Our target is DNA polymerase epsilon subunit 3 from Bdelloidea.

Its sequence: MSDEVDDLSFPNAVITRLMNEALGGSTTISKEARAAMSRAALTFILYISTTANQYASNAKRKTVTVQDIFKALQTNQFDMLIEPLQQALKDYQEQIRKKKEETLKQKQNQSELSIENNEEDDNNNNELETE

The starting minibinder: MSRRRRDDDDDDEDDLLRFIFDALLRFWIRRLVRRIRRALRATPGESKEERRAALKEVLEHFLPDDSAEEFLDLILDAD

Every structure and outcome here comes from a model's predictions, and none from an experiment.

## Mutant 1: V33A+I75Y

V33, in the binder's first helix, rests on target A22 and L23, while I75, in its third, has no lasting partner. With V33A+I75Y applied, binding is predicted to be enhanced, and this becomes the parent, the design we build on. The new alanine keeps L23, and the tyrosine reaches target A33 and A36. A broad ring covering small side chains could explain the gain, though we cannot separate the swaps.

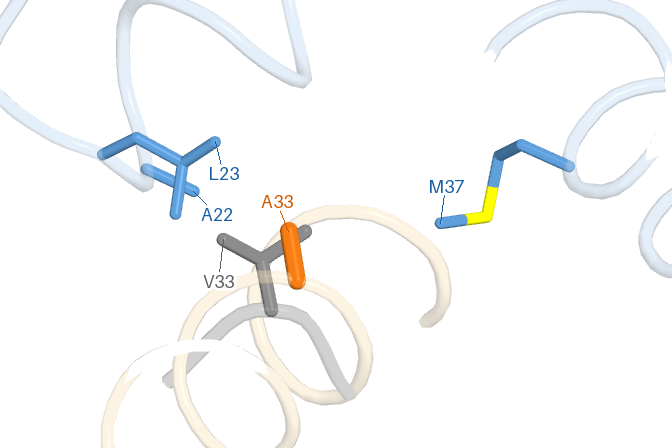
V33A, with the old side chain in gray, the new one in orange, and target A22, L23 and M37 in blue. Each close-up shows one of several predicted models, with close polar atoms joined by dashes; some don't hold up in repeat predictions, and the text doesn't count them.

## Mutant 2: R37S+L63D

Binder R37 touches target L23 and hydrogen-bonds to its backbone, and the binder's loop residue L63 lies against target A40 and T43. Bearing R37S+L63D, the binder is expected to bind less strongly, so we keep the parent. Serine still touches L23 and finds the backbone of target A22, but aspartate holds nothing steadily. Trading a greasy contact for a charge is the likelier cost.

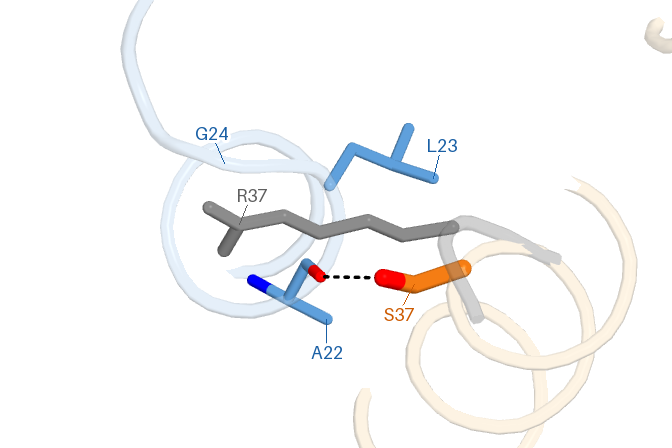
R37S beside target A22, L23 and G24.

## Mutant 3: R26K+F71W

Binder R26 leans on target L18, near the like charge of target R17. F71, in the binder's third helix, covers target A36, M37 and A40. Swap in R26K+F71W and we get a much weaker predicted binder, which we drop. Lysine only grazes L18, and tryptophan keeps just A36. The larger ring may fit poorly, and binder I29 and L63 lose contacts too.

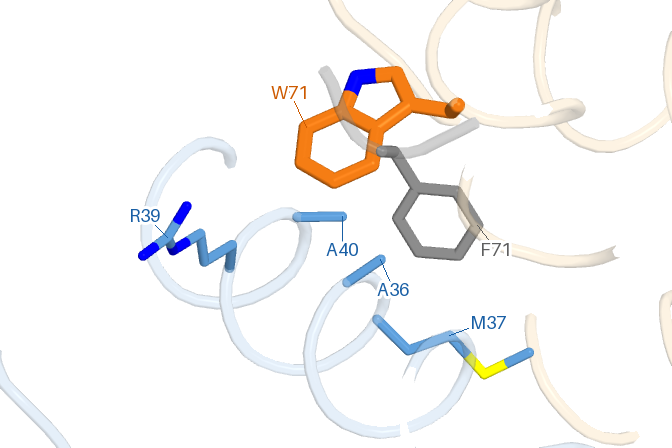
F71W with target A36, M37, R39 and A40.

## Mutant 4: F27D+W28Y

In the binder's first helix, F27 meets target P84, L85 and A88, and W28 meets target A40, A41, F44, F78 and L81. F27D+W28Y is roughly neutral for predicted binding, and the parent stays. Tyrosine keeps all of the tryptophan's partners but L81, which the aspartate now touches. A smaller ring seems sufficient at 28. The contacts do not explain why losing F27 costs so little.

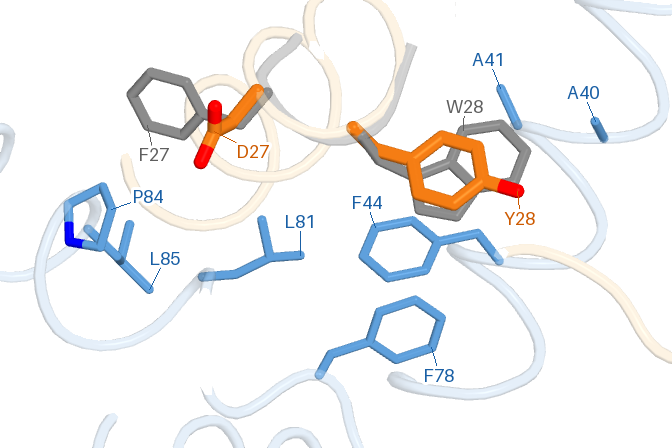
F27D+W28Y amid target A40, A41, F44, F78, L81, P84 and L85.

## Mutant 5: R34V+F71Y

Binder R34 touches target A22, and F71, again, covers target A36, M37 and A40. With R34V+F71Y applied, modelled binding is sharply reduced, and neither swap survives. Valine still touches A22, while tyrosine keeps both alanines but loses M37. Binder I29 and L63 again give up contacts. Perhaps the added hydroxyl is unwelcome on this nonpolar patch, although R34V may share the blame.

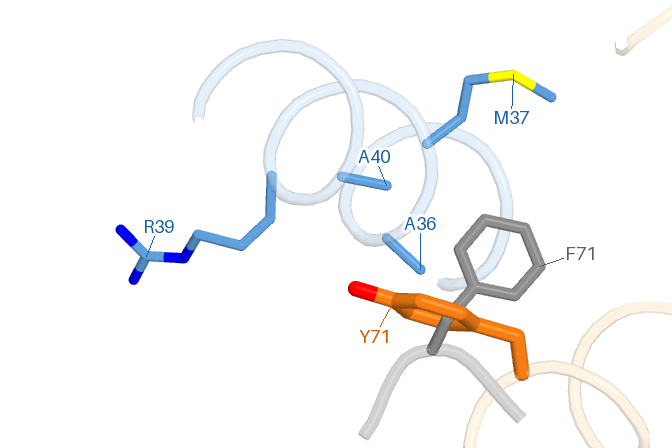
F71Y against target A36, M37, R39 and A40.

## Mutant 6: L25N+L32F

Along the binder's first helix, L25 nestles against target F10, A41 and I45, and L32 against target M37. Bearing L25N+L32F, the binder is predicted to hold the target less strongly, so the parent stands. Asparagine loses A41 but hydrogen-bonds to the backbone of target L8, and phenylalanine keeps M37. One plausible reading is that the bond does not repay burying a polar amide among oily side chains.

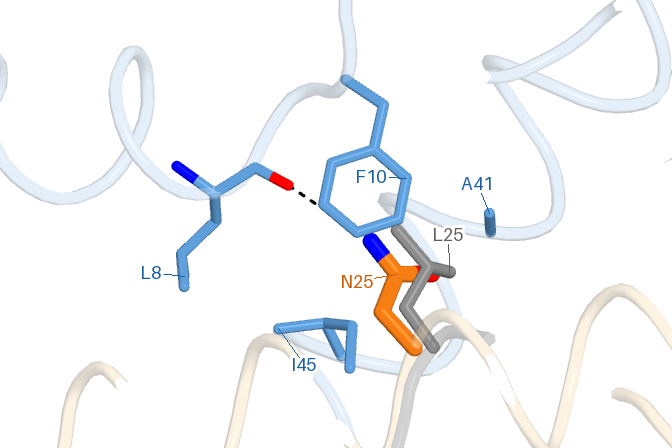
L25N near target L8, F10, A41 and I45.

## Mutant 7: R26M+S67F

Binder R26 sits on target L18 near R17, and S67, in the third helix, just brushes target T43. Swap in R26M+S67F and the model has it binding much like the parent, which we retain. Methionine keeps L18 without the like charge, and phenylalanine settles on T43. Both look sensible, yet together they bring no clear gain, so that repulsion is probably minor.

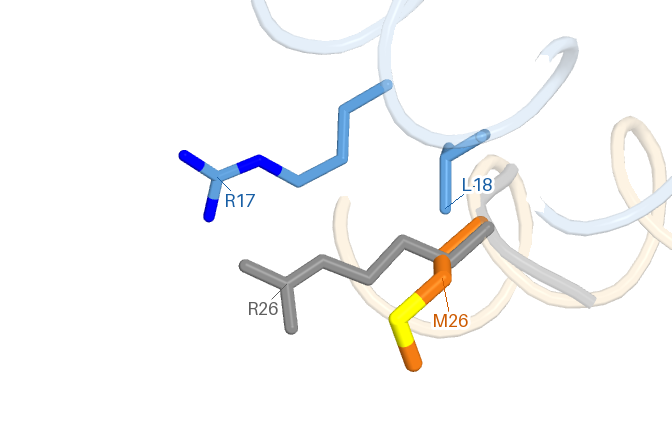
R26M next to target R17 and L18.

## Mutant 8: I20W+L74Y

I20, in the binder's first helix, fits among target I69, L85 and L89, and L74, in the third, touches target A36. I20W+L74Y is strongly unfavorable for predicted binding, and we discard it. Tryptophan adds target V66 and F70, while tyrosine leaves A36 for target E32 and A33. But binder F21, L24 and L25 each lose a partner. The bulky tryptophan may be prying its neighbors off the target.

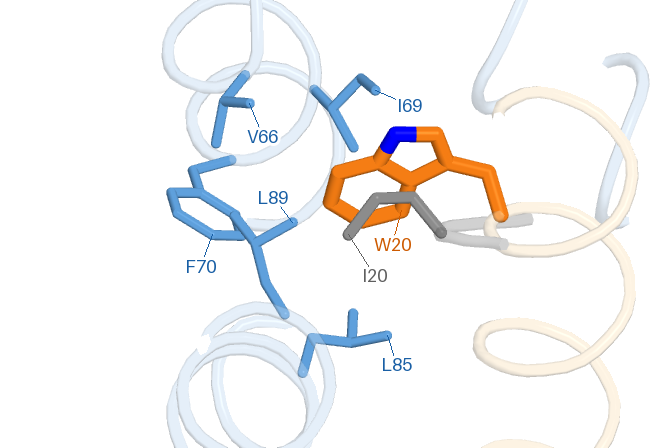
I20W among target V66, I69, F70, L85 and L89.

## Mutant 9: R26M+F71L

We return to binder R26, on target L18, and binder F71, on target A36, M37 and A40. With R26M+F71L applied, computed binding falls steeply, and the parent remains. Methionine keeps L18, but leucine holds only A36. Since R26M was tolerated alongside S67F, suspicion falls on F71L. Larger, more polar and smaller replacements have all come with large losses, suggesting a site that fits phenylalanine closely.

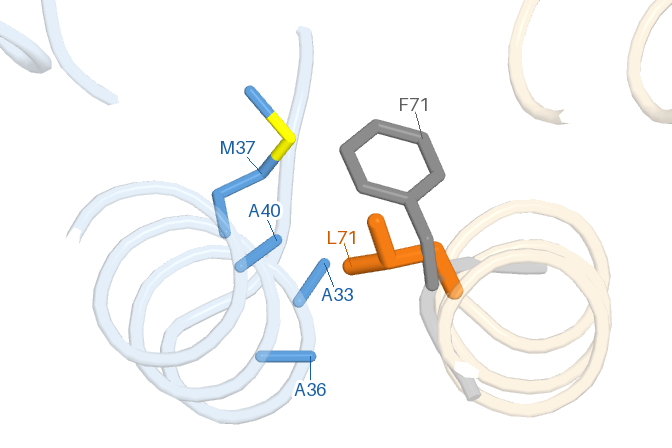
F71L, with the old binder laid onto the new pose, beside target A33, A36, M37 and A40.

## Mutant 10: I20V+W28F

Binder I20 contacts target I69, L85 and L89, and binder W28 contacts target A40, A41, F44, F78 and L81. Bearing I20V+W28F, the binder is predicted to bind more strongly, and it becomes our parent. Valine exchanges L89 for target V66, and phenylalanine keeps everything but L81. Smaller nonpolar side chains may let the helix seat more comfortably, though either swap could be responsible. Notice that binder F71 loses target M37 here, so that contact alone cannot explain the earlier losses.

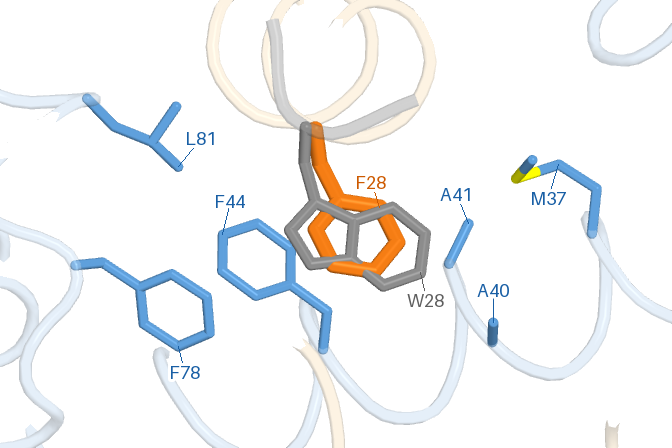
W28F with target M37, A40, A41, F44, F78 and L81.

## Mutant 11: M1N+I29V

M1, at the binder's tip, has no steady partner, while I29, in the first helix, touches target L18, M19, M37 and A41. Swap in M1N+I29V and predicted binding is about that of the parent, so we move on without them. Asparagine also stays free, and valine loses only A41. This site apparently tolerates a slightly shorter branched side chain.

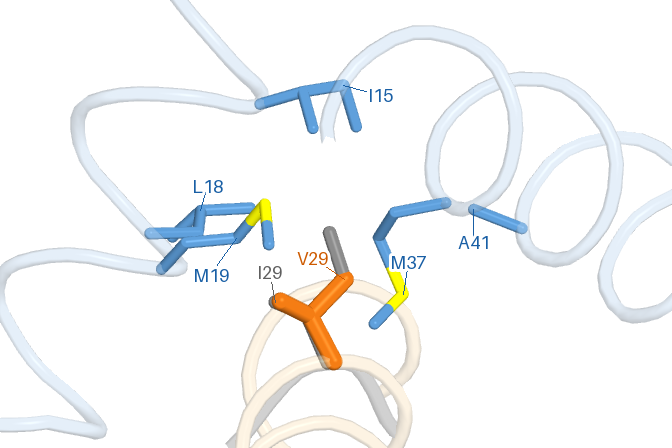
I29V among target I15, L18, M19, M37 and A41.

## Mutant 12: M1N+L74I

Binder M1 is still unengaged, and binder L74 now lies on target A36 and R39. M1N+L74I is favorable for predicted binding, and both swaps enter the parent. Isoleucine keeps A36 and trades R39 for target A35. Because N1 makes no steady contact and brought no gain alongside I29V, L74I is the likelier cause. Its branch near the backbone may suit the shallow alanine surface.

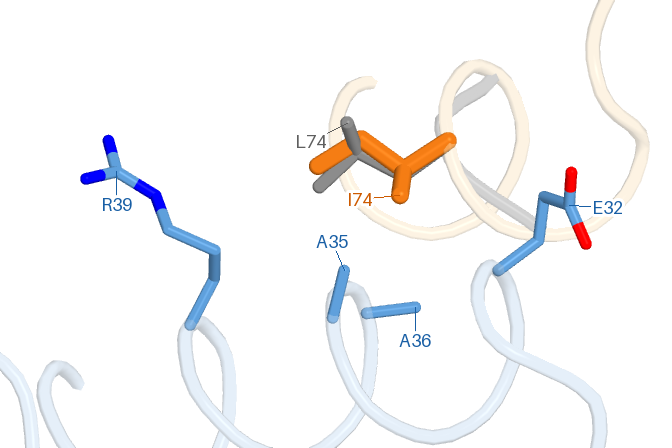
L74I facing target E32, A35, A36 and R39.

## Mutant 13: D9S+L17V

Early in the binder's first helix, D9 skims target K100 and L17 touches target V64. With D9S+L17V applied, binding is expected to be roughly maintained, and the parent is unchanged. Serine has no steady partner, and valine shifts to target T65, V66 and I69. Binder F28 meanwhile loses target F78, so packing may be redistributed rather than improved.

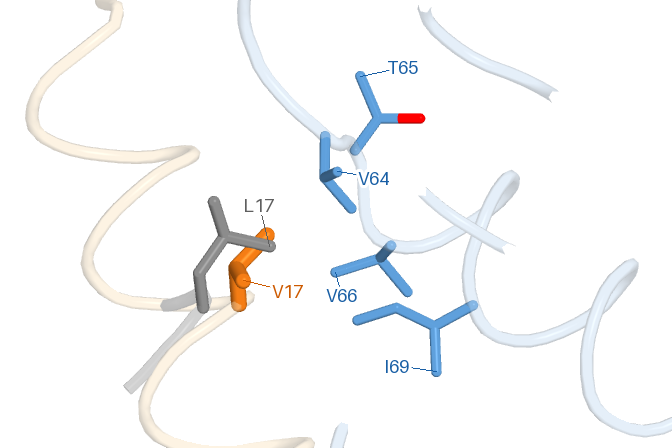
L17V beside target V64, T65, V66 and I69.

## Mutant 14: D8A+L16R

Binder D8 has no regular contact, while L16, in the first helix, lies against target V66, L89 and Y92. Bearing D8A+L16R, the binder has about the same predicted strength, and we leave these swaps behind. Alanine stays unengaged, and arginine touches target L89 and Q93. Its long stem can probably stand in for leucine while the charge reaches water.

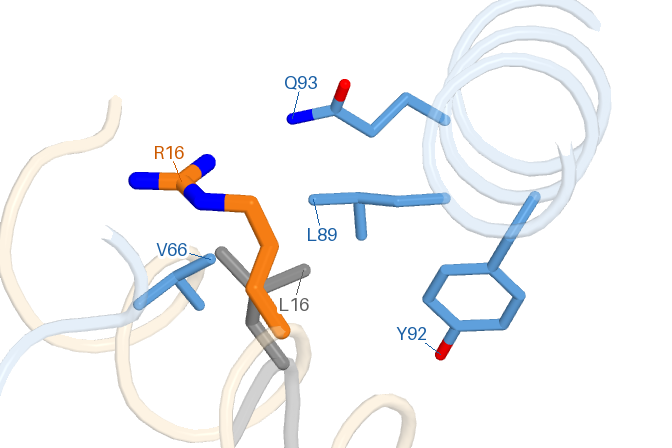
L16R with target V66, L89, Y92 and Q93.

## Mutant 15: L17E+F28M

Binder L17 touches target V64, and binder F28 sits among target A40, A41, F44 and F78. Swap in L17E+F28M and the predicted binder ends up far weaker, so the parent holds. Glutamate touches V64 and target I69, and methionine loses F78. That contact also vanished in the previous two mutants at no clear cost. More likely we are paying for a missing rigid ring, a charge beside nonpolar residues, or both.

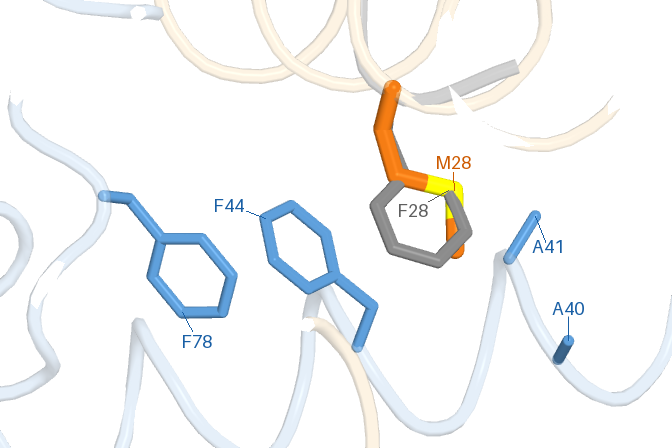
F28M among target A40, A41, F44 and F78.

## Mutant 16: D9S+R37H

Binder D9 grazes target K100. Binder R37 rests on target L23 and hydrogen-bonds to its backbone and to target T27. D9S+R37H is essentially neutral in the prediction and is not adopted. Serine is unengaged, and histidine keeps the L23 packing without either hydrogen bond. Those bonds seem dispensable, which adds to our suspicion of L63D in the second mutant.

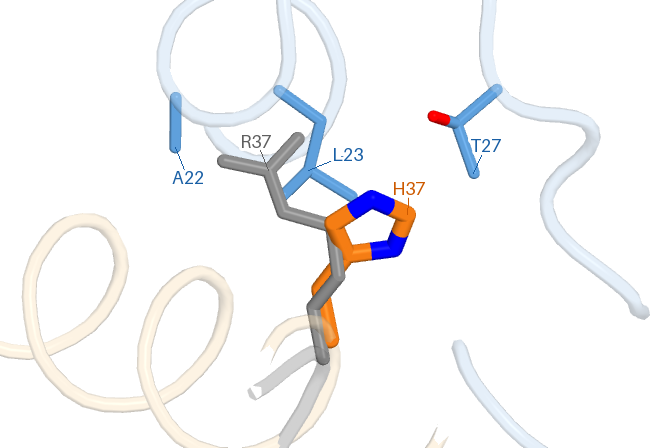
R37H near target A22, L23 and T27.

## Mutant 17: D9S+S67D

Binder D9 and S67 make only glancing contact, with target K100 and T43 respectively. With D9S+S67D applied, modelled binding stays about level, and we keep the parent. The new serine has no steady partner, and aspartate rests on T43. As phenylalanine was tolerated here too, position 67 probably contributes little.

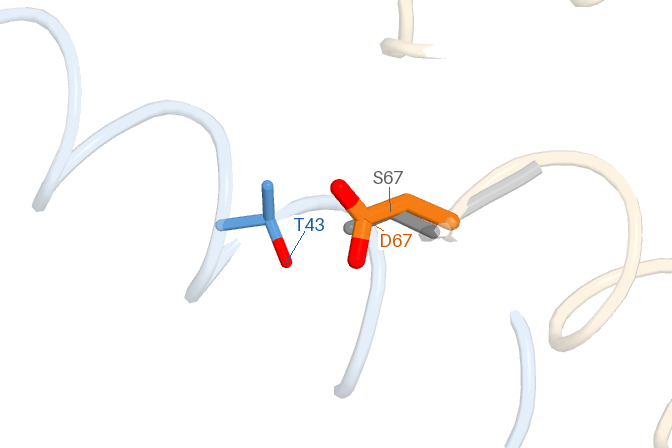
S67D beside target T43.

## What the target wants

The best design overall is the twelfth mutant, carrying M1N+I20V+W28F+V33A+L74I+I75Y. It is predicted to bind far better than the start, with a confidently modelled interface.

Its sequence: NSRRRRDDDDDDEDDLLRFVFDALLRFFIRRLARRIRRALRATPGESKEERRAALKEVLEHFLPDDSAEEFLDIYLDAD

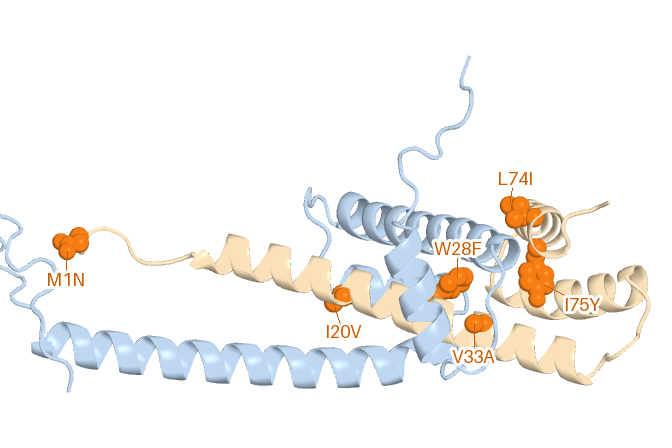
The whole final complex, with the target in pale blue, the binder in pale orange, and side chains that differ from the start as orange spheres.

The predictions favor a long nonpolar face on the binder's first helix. V20, F21, L24, L25, F28 and I29 cover a surface that includes target L18, F44, I45, I69 and L85. They favor a compact branched residue at 20, an aromatic ring at 28 and a greasy residue at 25.

On the third helix, they favor phenylalanine at 71, over target A36 and A40, with I74 and Y75 covering nearby alanines. The binder's loop seems best served by keeping L63 against target A40 and T43. Binder D12 and E70 form salt bridges with target K100 and R39, though neither was varied, and binder positions 9, 16, 37 and 67 appear forgiving.

The predictions argue against replacing binder F71, adding bulky rings at 20 and 74, putting polar groups at 25 or 63, and combining a charge at 17 with loss of the ring at 28. Since swaps always came in pairs, each individual preference is an inference. Throughout, a comfortable fit appears to matter more than simply touching more of the target.